User: The target is a DUF2249 domain-containing protein from Natrinema, possibly just one domain of it: MQSPASIVDRTDAPDDRQTETIDVRSAGPPEPLQRTLETLVDLPDETVLVQRNDRVPQFLFPKLDDRGYSYETVERDDDVVTVIWRV

The starting binder is this antibody Fv: VH: QVQLVQSGAEVKKPGASVKVSCKAFGYTFTKEIMHWVRQAPGQGLEWVGWIIPSLGVTNYAQKFQGRVTMTRDTSISTAYMELSRLRSDDTAVYYCARRNLKINALDIWGQGTMVTVSS VL: DIQMTQSPSSVSASVGDRVTIACRASESIGSYLNWYQQRPGKAPQLLIYAASSLHSGVPSRFSGSGSGTDFTLTINSLQPEDFATYYCQQGYSENWTFGGGTKLEIK

A model of the two together, with the target as the first chain:
Amino acid sequence: MQSPASIVDRTDAPDDRQTETIDVRSAGPPEPLQRTLETLVDLPDETVLVQRNDRVPQFLFPKLDDRGYSYETVERDDDVVTVIWRV
Amino acid sequence: QVQLVQSGAEVKKPGASVKVSCKAFGYTFTKEIMHWVRQAPGQGLEWVGWIIPSLGVTNYAQKFQGRVTMTRDTSISTAYMELSRLRSDDTAVYYCARRNLKINALDIWGQGTMVTVSS
Amino acid sequence: DIQMTQSPSSVSASVGDRVTIACRASESIGSYLNWYQQRPGKAPQLLIYAASSLHSGVPSRFSGSGSGTDFTLTINSLQPEDFATYYCQQGYSENWTFGGGTKLEIK
Repeated sequence: MQSPASIVDRTDAPDDRQTETIDVRSAGPPEPLQRTLETLVDLPDETVLVQRNDRVPQFLFPKLDDRGYSYETVERDDDVVTVIWRV
Repeated sequence: QVQLVQSGAEVKKPGASVKVSCKAFGYTFTKEIMHWVRQAPGQGLEWVGWIIPSLGVTNYAQKFQGRVTMTRDTSISTAYMELSRLRSDDTAVYYCARRNLKINALDIWGQGTMVTVSS
Repeated sequence: DIQMTQSPSSVSASVGDRVTIACRASESIGSYLNWYQQRPGKAPQLLIYAASSLHSGVPSRFSGSGSGTDFTLTINSLQPEDFATYYCQQGYSENWTFGGGTKLEIK
């Protein structure tokens, strides 16, 4: 299993920042959205958030756009990872 | 005691709006999600949408897009649902219900608010 | 949206009977399936969450089973207070949906 930090390297996200990971694969909607957005409120701007999900979090993307975040999703065999950052 | 207390029954004319309130007691309002569900007379349950009280983020069933607005006031632990451009088939009991995040289910329901739309 | 289909739409039964109610999802929802009971004139109440977990205070004569698309609510030894309407509901997608309900009536 690749570490969350190694997944950042597969995206356009800054690779020289701290990362924080949340795993929402066991949560039903809208808990993944809630946990992700609440985490971002308190997250330092220089920290990259890595979300592990069981599906592409399509509902999250407009909310990230509205809040000025950049993001990229990587689909893997056993999960879907979304990397979220501020420029 | 955990409970949800809703505002009283409303009678409205077609074209008007209605705003139903739902005050939460006995739990941390911002730690759970509030759903709205309606039930027309003699009919089944119909999901209207949810609000995340800590964030004000909403999601609505497609048939209500553009007519429903869900809000909250965290200082008084109260959620609101406003439905505009009312028509007779909006006549229903409107429930608020708490989604308990630990179990992913609606474990506490308000008593319901009857909204009657008639000319 | 994920369509939830309940069957039967109504059933007549006697106190002491065993009743089963089926719920089918139009696509796999894993175990994100809840059951609610609604007595006449009352708000719904949660019975079962996560397909098979009994909510606190629910009598053990209620049970749920299934995963994926096919789910069952079973009431063993029906009691007078069990005459109500039962709804399934999927919590898998962002847009929640309810089944059409099953009305359980006294025979």

Where do they meet?

Model: The site spans a target loop containing G28, P29 and P30, the following helix with L33, Q34, L37 and E38, and a neighbouring stretch with R55, F59 and K63. CDR-H2 lies against the helical parts, while both antibody chains reach the proline-rich loop. Binder residues carry H: or L: for the heavy or light chain, and unprefixed residues are the target's. Numbering is sequential along each chain, following no antibody scheme. Nothing here is measured: structures and binding effects alike are computed predictions.

User: Does L:Y32R weaken or strengthen binding to the target?

Model: Neither; predicted binding is steady. In CDR-L1, L:Y32 rests its ring against G28. The arginine gives up that contact and puts a positive charge near R55, which is also positive. Both changes look unfavorable, so the contacts don't explain the tolerance. The starting design remains the parent sequence, the one each new variant is built on and compared with.

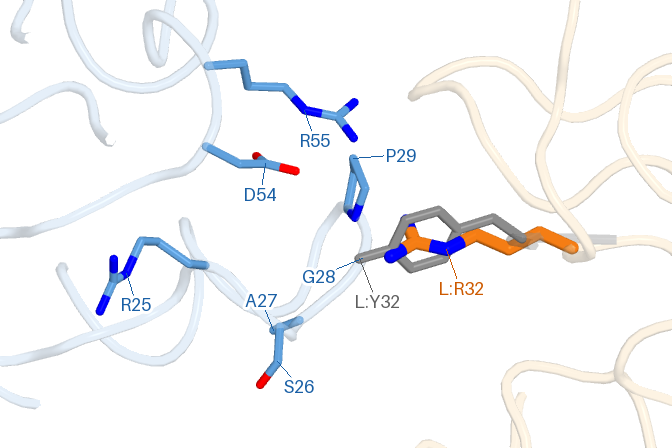
L:Y32R near target G28 and R55, with the old side chain in gray, the new one in orange and target residues in blue. In every panel, a dashed line is a polar contact in that particular model; the text goes by what most predictions agree on, which may be fewer bonds.

User: How does H:S54Y look for binding?

Model: Poor; modelled binding deteriorates. The small hydroxyl of H:S54, in CDR-H2, hydrogen-bonds to E38 on the target helix. The tyrosine variant cannot be placed reliably, so its contacts are unknown, though a large ring may not fit so close to the helix. Serine stays.

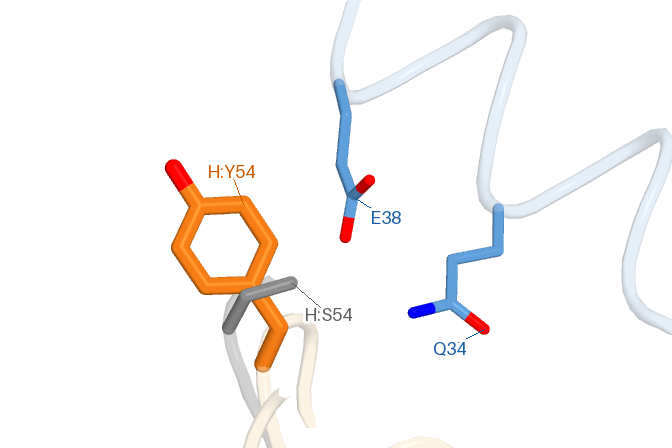
H:S54Y with target Q34 and E38.

User: I'm tempted to drop H:I52L from the panel. Would that mean missing a better binder?

Model: No, it is predicted to bind about the same. Either isomer at this CDR-H2 position lies against Q34, but the surroundings shift. H:V57 gains contact with L37, H:L101 meets P30, and the H:T58 backbone hydrogen-bonds to K63. Meanwhile H:W50 leaves P30, H:N59 leaves target F59, and H:S54 loses its bond to E38. The gains and losses plausibly cancel, and the parent sequence keeps isoleucine.

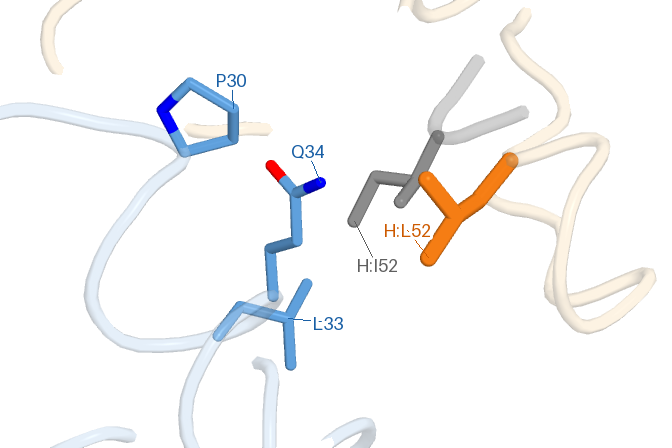
H:I52L with target P30, L33 and Q34.

User: Does H:I52E make the binder–target association less stable?

Model: Yes, the association is expected to become less stable. Isoleucine offers Q34 a nonpolar surface, whereas the glutamate variant has no dependable modelled arrangement. Since leucine is tolerated, the likely trouble is charge: a carboxylate is costly to bury, and E38 nearby could repel it. The replacement is not kept.

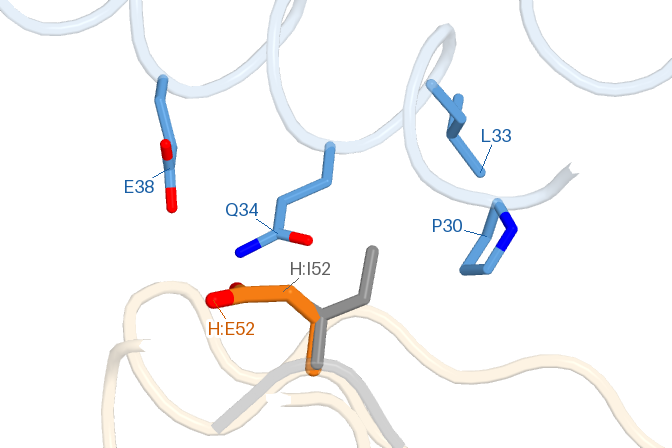
H:I52E with target P30, L33, Q34 and E38.

User: Does H:N59F weaken or strengthen binding?

Model: Neither; computed binding holds level. H:N59, in CDR-H2, already touches target F59, and phenylalanine does likewise. Pairing aromatic rings can be favorable, but here it brings no evident advantage, so asparagine remains.

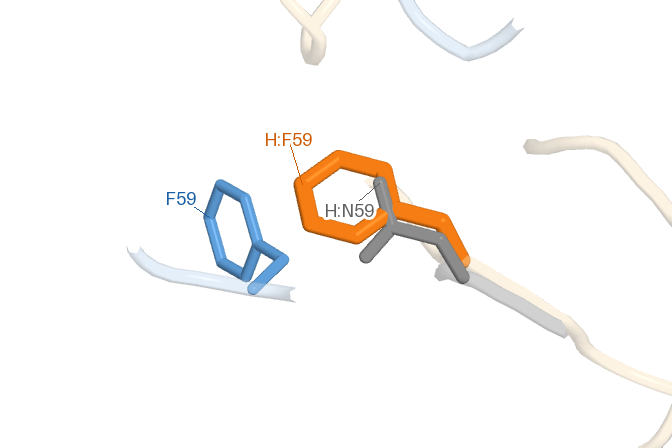
H:N59F beside target F59.

User: How does H:L55V look for binding?

Model: Poor; binding deteriorates in the prediction. H:L55 extends from CDR-H2 across Q34, L37 and E38 on one face of the helix. Valine is shorter and branches closer to the backbone, so it may fail to span that surface. This is an inference, because the variant's structure is too uncertain to read. Leucine is retained.

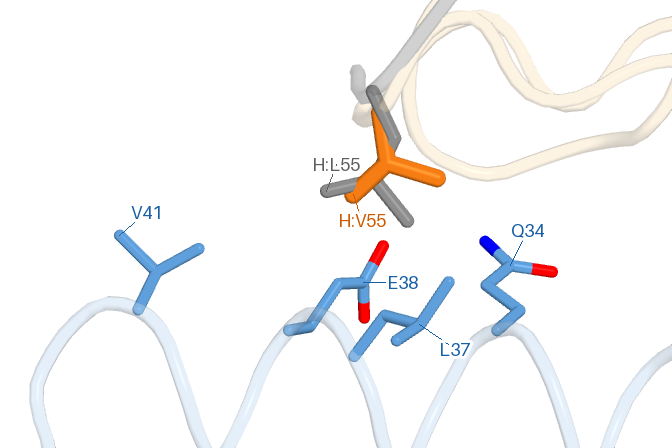
H:L55V with target Q34, L37, E38 and V41.

User: Would dropping H:V57I from the panel mean missing a better binder?

Model: Yes, keep it; it is predicted to bind better. Valine at this CDR-H2 position contacts K63, while isoleucine, longer by one carbon, reaches L33. That match between nonpolar side chains probably outweighs the accompanying loss of contact between H:N59 and target F59. This variant becomes the parent sequence.

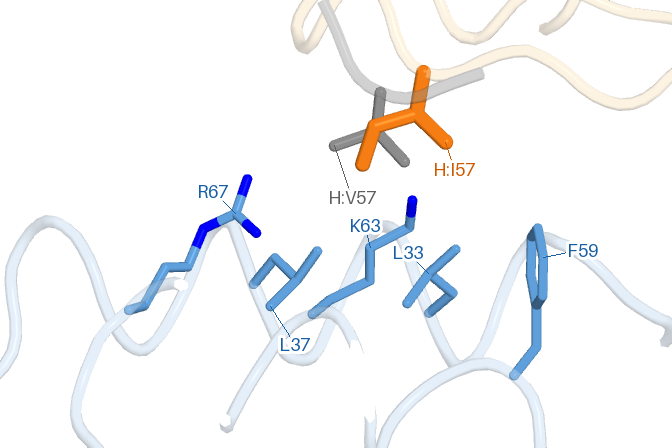
H:V57I with target L33, L37, F59 and K63.

User: Does H:K102S make the association less stable?

Model: No, modelled stability is about the same. Neither lysine nor serine at this CDR-H3 position makes a lasting contact with the target, which may be why removing the charge matters little. H:W50 loses a contact it has with target F59 in the parent sequence, at no apparent cost. Lysine stays.

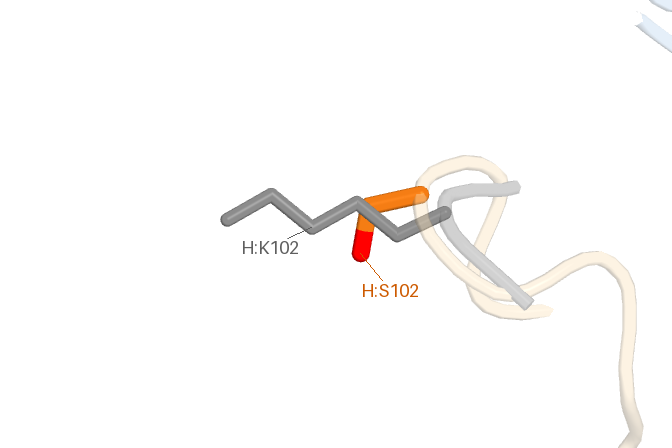
H:K102S, with no target residue close enough to be drawn.

User: Does H:S54G weaken or strengthen binding to the target?

Model: Neither; it's steady in the prediction. Glycine gives up the hydrogen bond to E38 and makes no persistent contact of its own, while H:N59 regains target F59. Taken with the tyrosine result, this suggests that staying small matters more here than the hydrogen bond does. The parent sequence is unchanged.

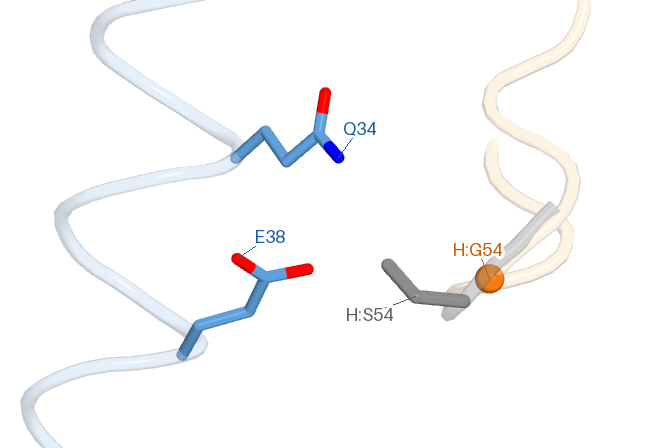
H:S54G with target Q34 and E38.

User: How does H:I33V look for binding?

Model: Promising: predicted binding improves. This CDR-H1 residue sits against P30 before and after, and elsewhere H:W50 loses touch with target F59, so the contacts alone don't account for the gain. Perhaps trimming a carbon lets the rigid proline ring settle more comfortably. H:I33V joins H:V57I in the parent sequence.

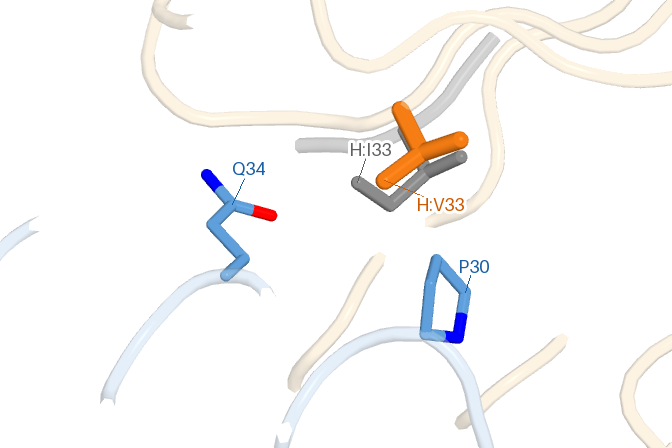
H:I33V with target P30 and Q34.

User: I'm tempted to leave out H:K31R. Would I miss a better binder?

Model: No, it is expected to bind about the same. H:K31, in CDR-H1, only grazes Q34, and arginine does no more. Exchanging one long, positive side chain for another at the rim seems to alter little, and the replacement is not carried forward.

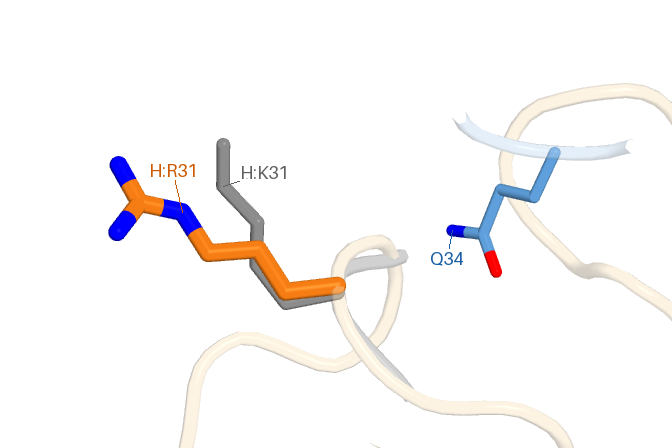
H:K31R beside target Q34.

User: Does L:G91N make the association less stable?

Model: No, computed stability is much the same. In CDR-L3, glycine brushes G28 and P29, and asparagine brushes only P29. Elsewhere H:N59 picks up target F59, and H:R99 trades its hydrogen bond to the G28 backbone for one to Q34. H:I57, which touches K63 in the current parent sequence, loses that contact. The reshuffling appears to balance out, and glycine remains.

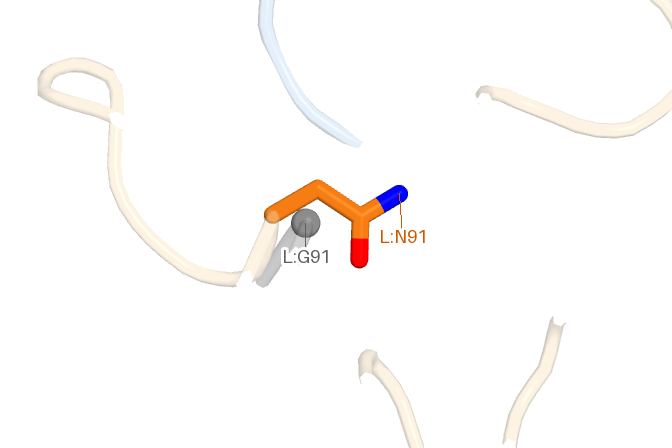
L:G91N, with no target residue near enough to be shown.

User: Does H:V33L weaken or strengthen binding?

Model: It weakens predicted binding greatly. Leucine still meets P30, as valine does, but H:R99 loses its bond to the G28 backbone. That bond also disappears harmlessly with L:G91N, so it is unlikely to be the whole explanation. With valine ahead of isoleucine and leucine far behind valine, the space beside P30 seems to suit a compact side chain that branches near the backbone. Valine stays.

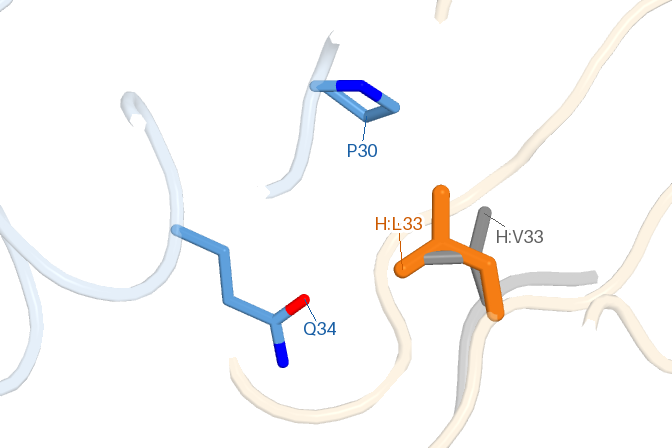
H:V33L with target P30 and Q34.

User: How does H:R99Q look for binding?

Model: Very promising: modelled binding improves by a large margin. In the parent sequence, this CDR-H3 arginine hydrogen-bonds to the G28 backbone and leans on P30. Glutamine bonds to the P29 backbone instead. L:W96 also gains a hydrogen bond to that backbone, and H:N104 comes against G28. Proline has no backbone NH, but its carbonyl can accept bonds from an amide or an indole. The shorter, neutral side chain may let the antibody close more snugly around the loop. This variant becomes the parent sequence.

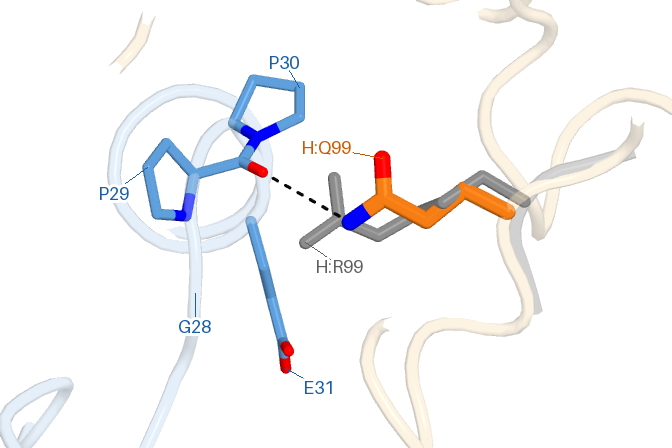
H:R99Q with target G28, P29, P30 and E31.

User: If I drop H:N59L from the panel, do I miss a better binder?

Model: No, predicted binding is about the same. Asparagine now only skims target F59, and leucine makes fuller contact, while the H:T30 backbone gains a hydrogen bond to Q34. As with phenylalanine, more nonpolar surface here brings no clear benefit, so the parent sequence stands.

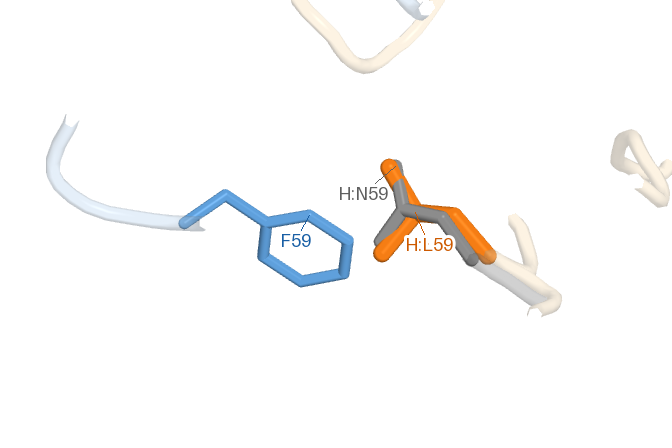
H:N59L beside target F59.

User: Which design comes out best overall?

Model: The variant H:I33V/H:V57I/H:R99Q, which has a confidently modelled interface and is predicted to bind far better than the start. Its sequence is: VH: QVQLVQSGAEVKKPGASVKVSCKAFGYTFTKEVMHWVRQAPGQGLEWVGWIIPSLGITNYAQKFQGRVTMTRDTSISTAYMELSRLRSDDTAVYYCARQNLKINALDIWGQGTMVTVSS VL: DIQMTQSPSSVSASVGDRVTIACRASESIGSYLNWYQQRPGKAPQLLIYAASSLHSGVPSRFSGSGSGTDFTLTINSLQPEDFATYYCQQGYSENWTFGGGTKLEIK

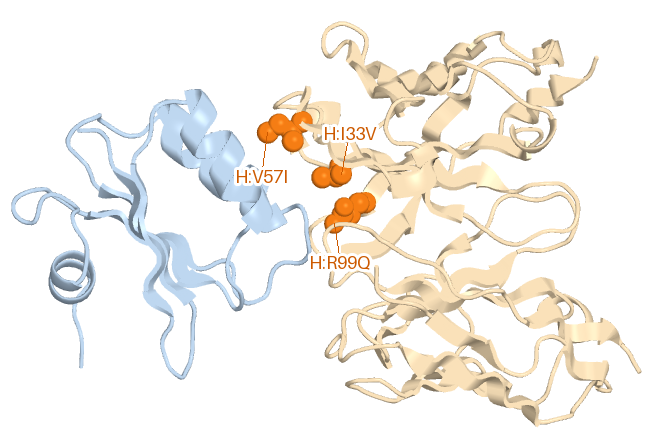
The whole final complex, with the target in pale blue, the binder in pale orange and the side chains of H:I33V/H:V57I/H:R99Q as orange spheres.

User: What does this target want from a binder?

Model: The predictions favor a close fit around the proline-rich loop. Compact H:V33 meets P30 alongside H:W50 and H:I52, while the neutral donors H:Q99 and L:W96 bond to the P29 backbone. H:N104 and L:Y32 cover G28, and H:L101 lies against E31. L:Y92 holds R55 and L:E94 touches P29 and F59, though neither position is varied here.

Along the helices, they favor aliphatic side chains with enough reach: isoleucine or leucine at H:52 against Q34, leucine at H:55 against L37, and isoleucine at H:57, which contacts K63 in the final complex. H:54, facing E38, does best when small.

They disfavor leucine at H:33, a negative charge at H:52, a bulky ring at H:54, shortening H:55 to valine and keeping arginine at H:99. The replacements tried at H:31, H:59, H:102, L:32 and L:91 leave predicted binding about level, so an added contact is not by itself a reason to expect a better binder.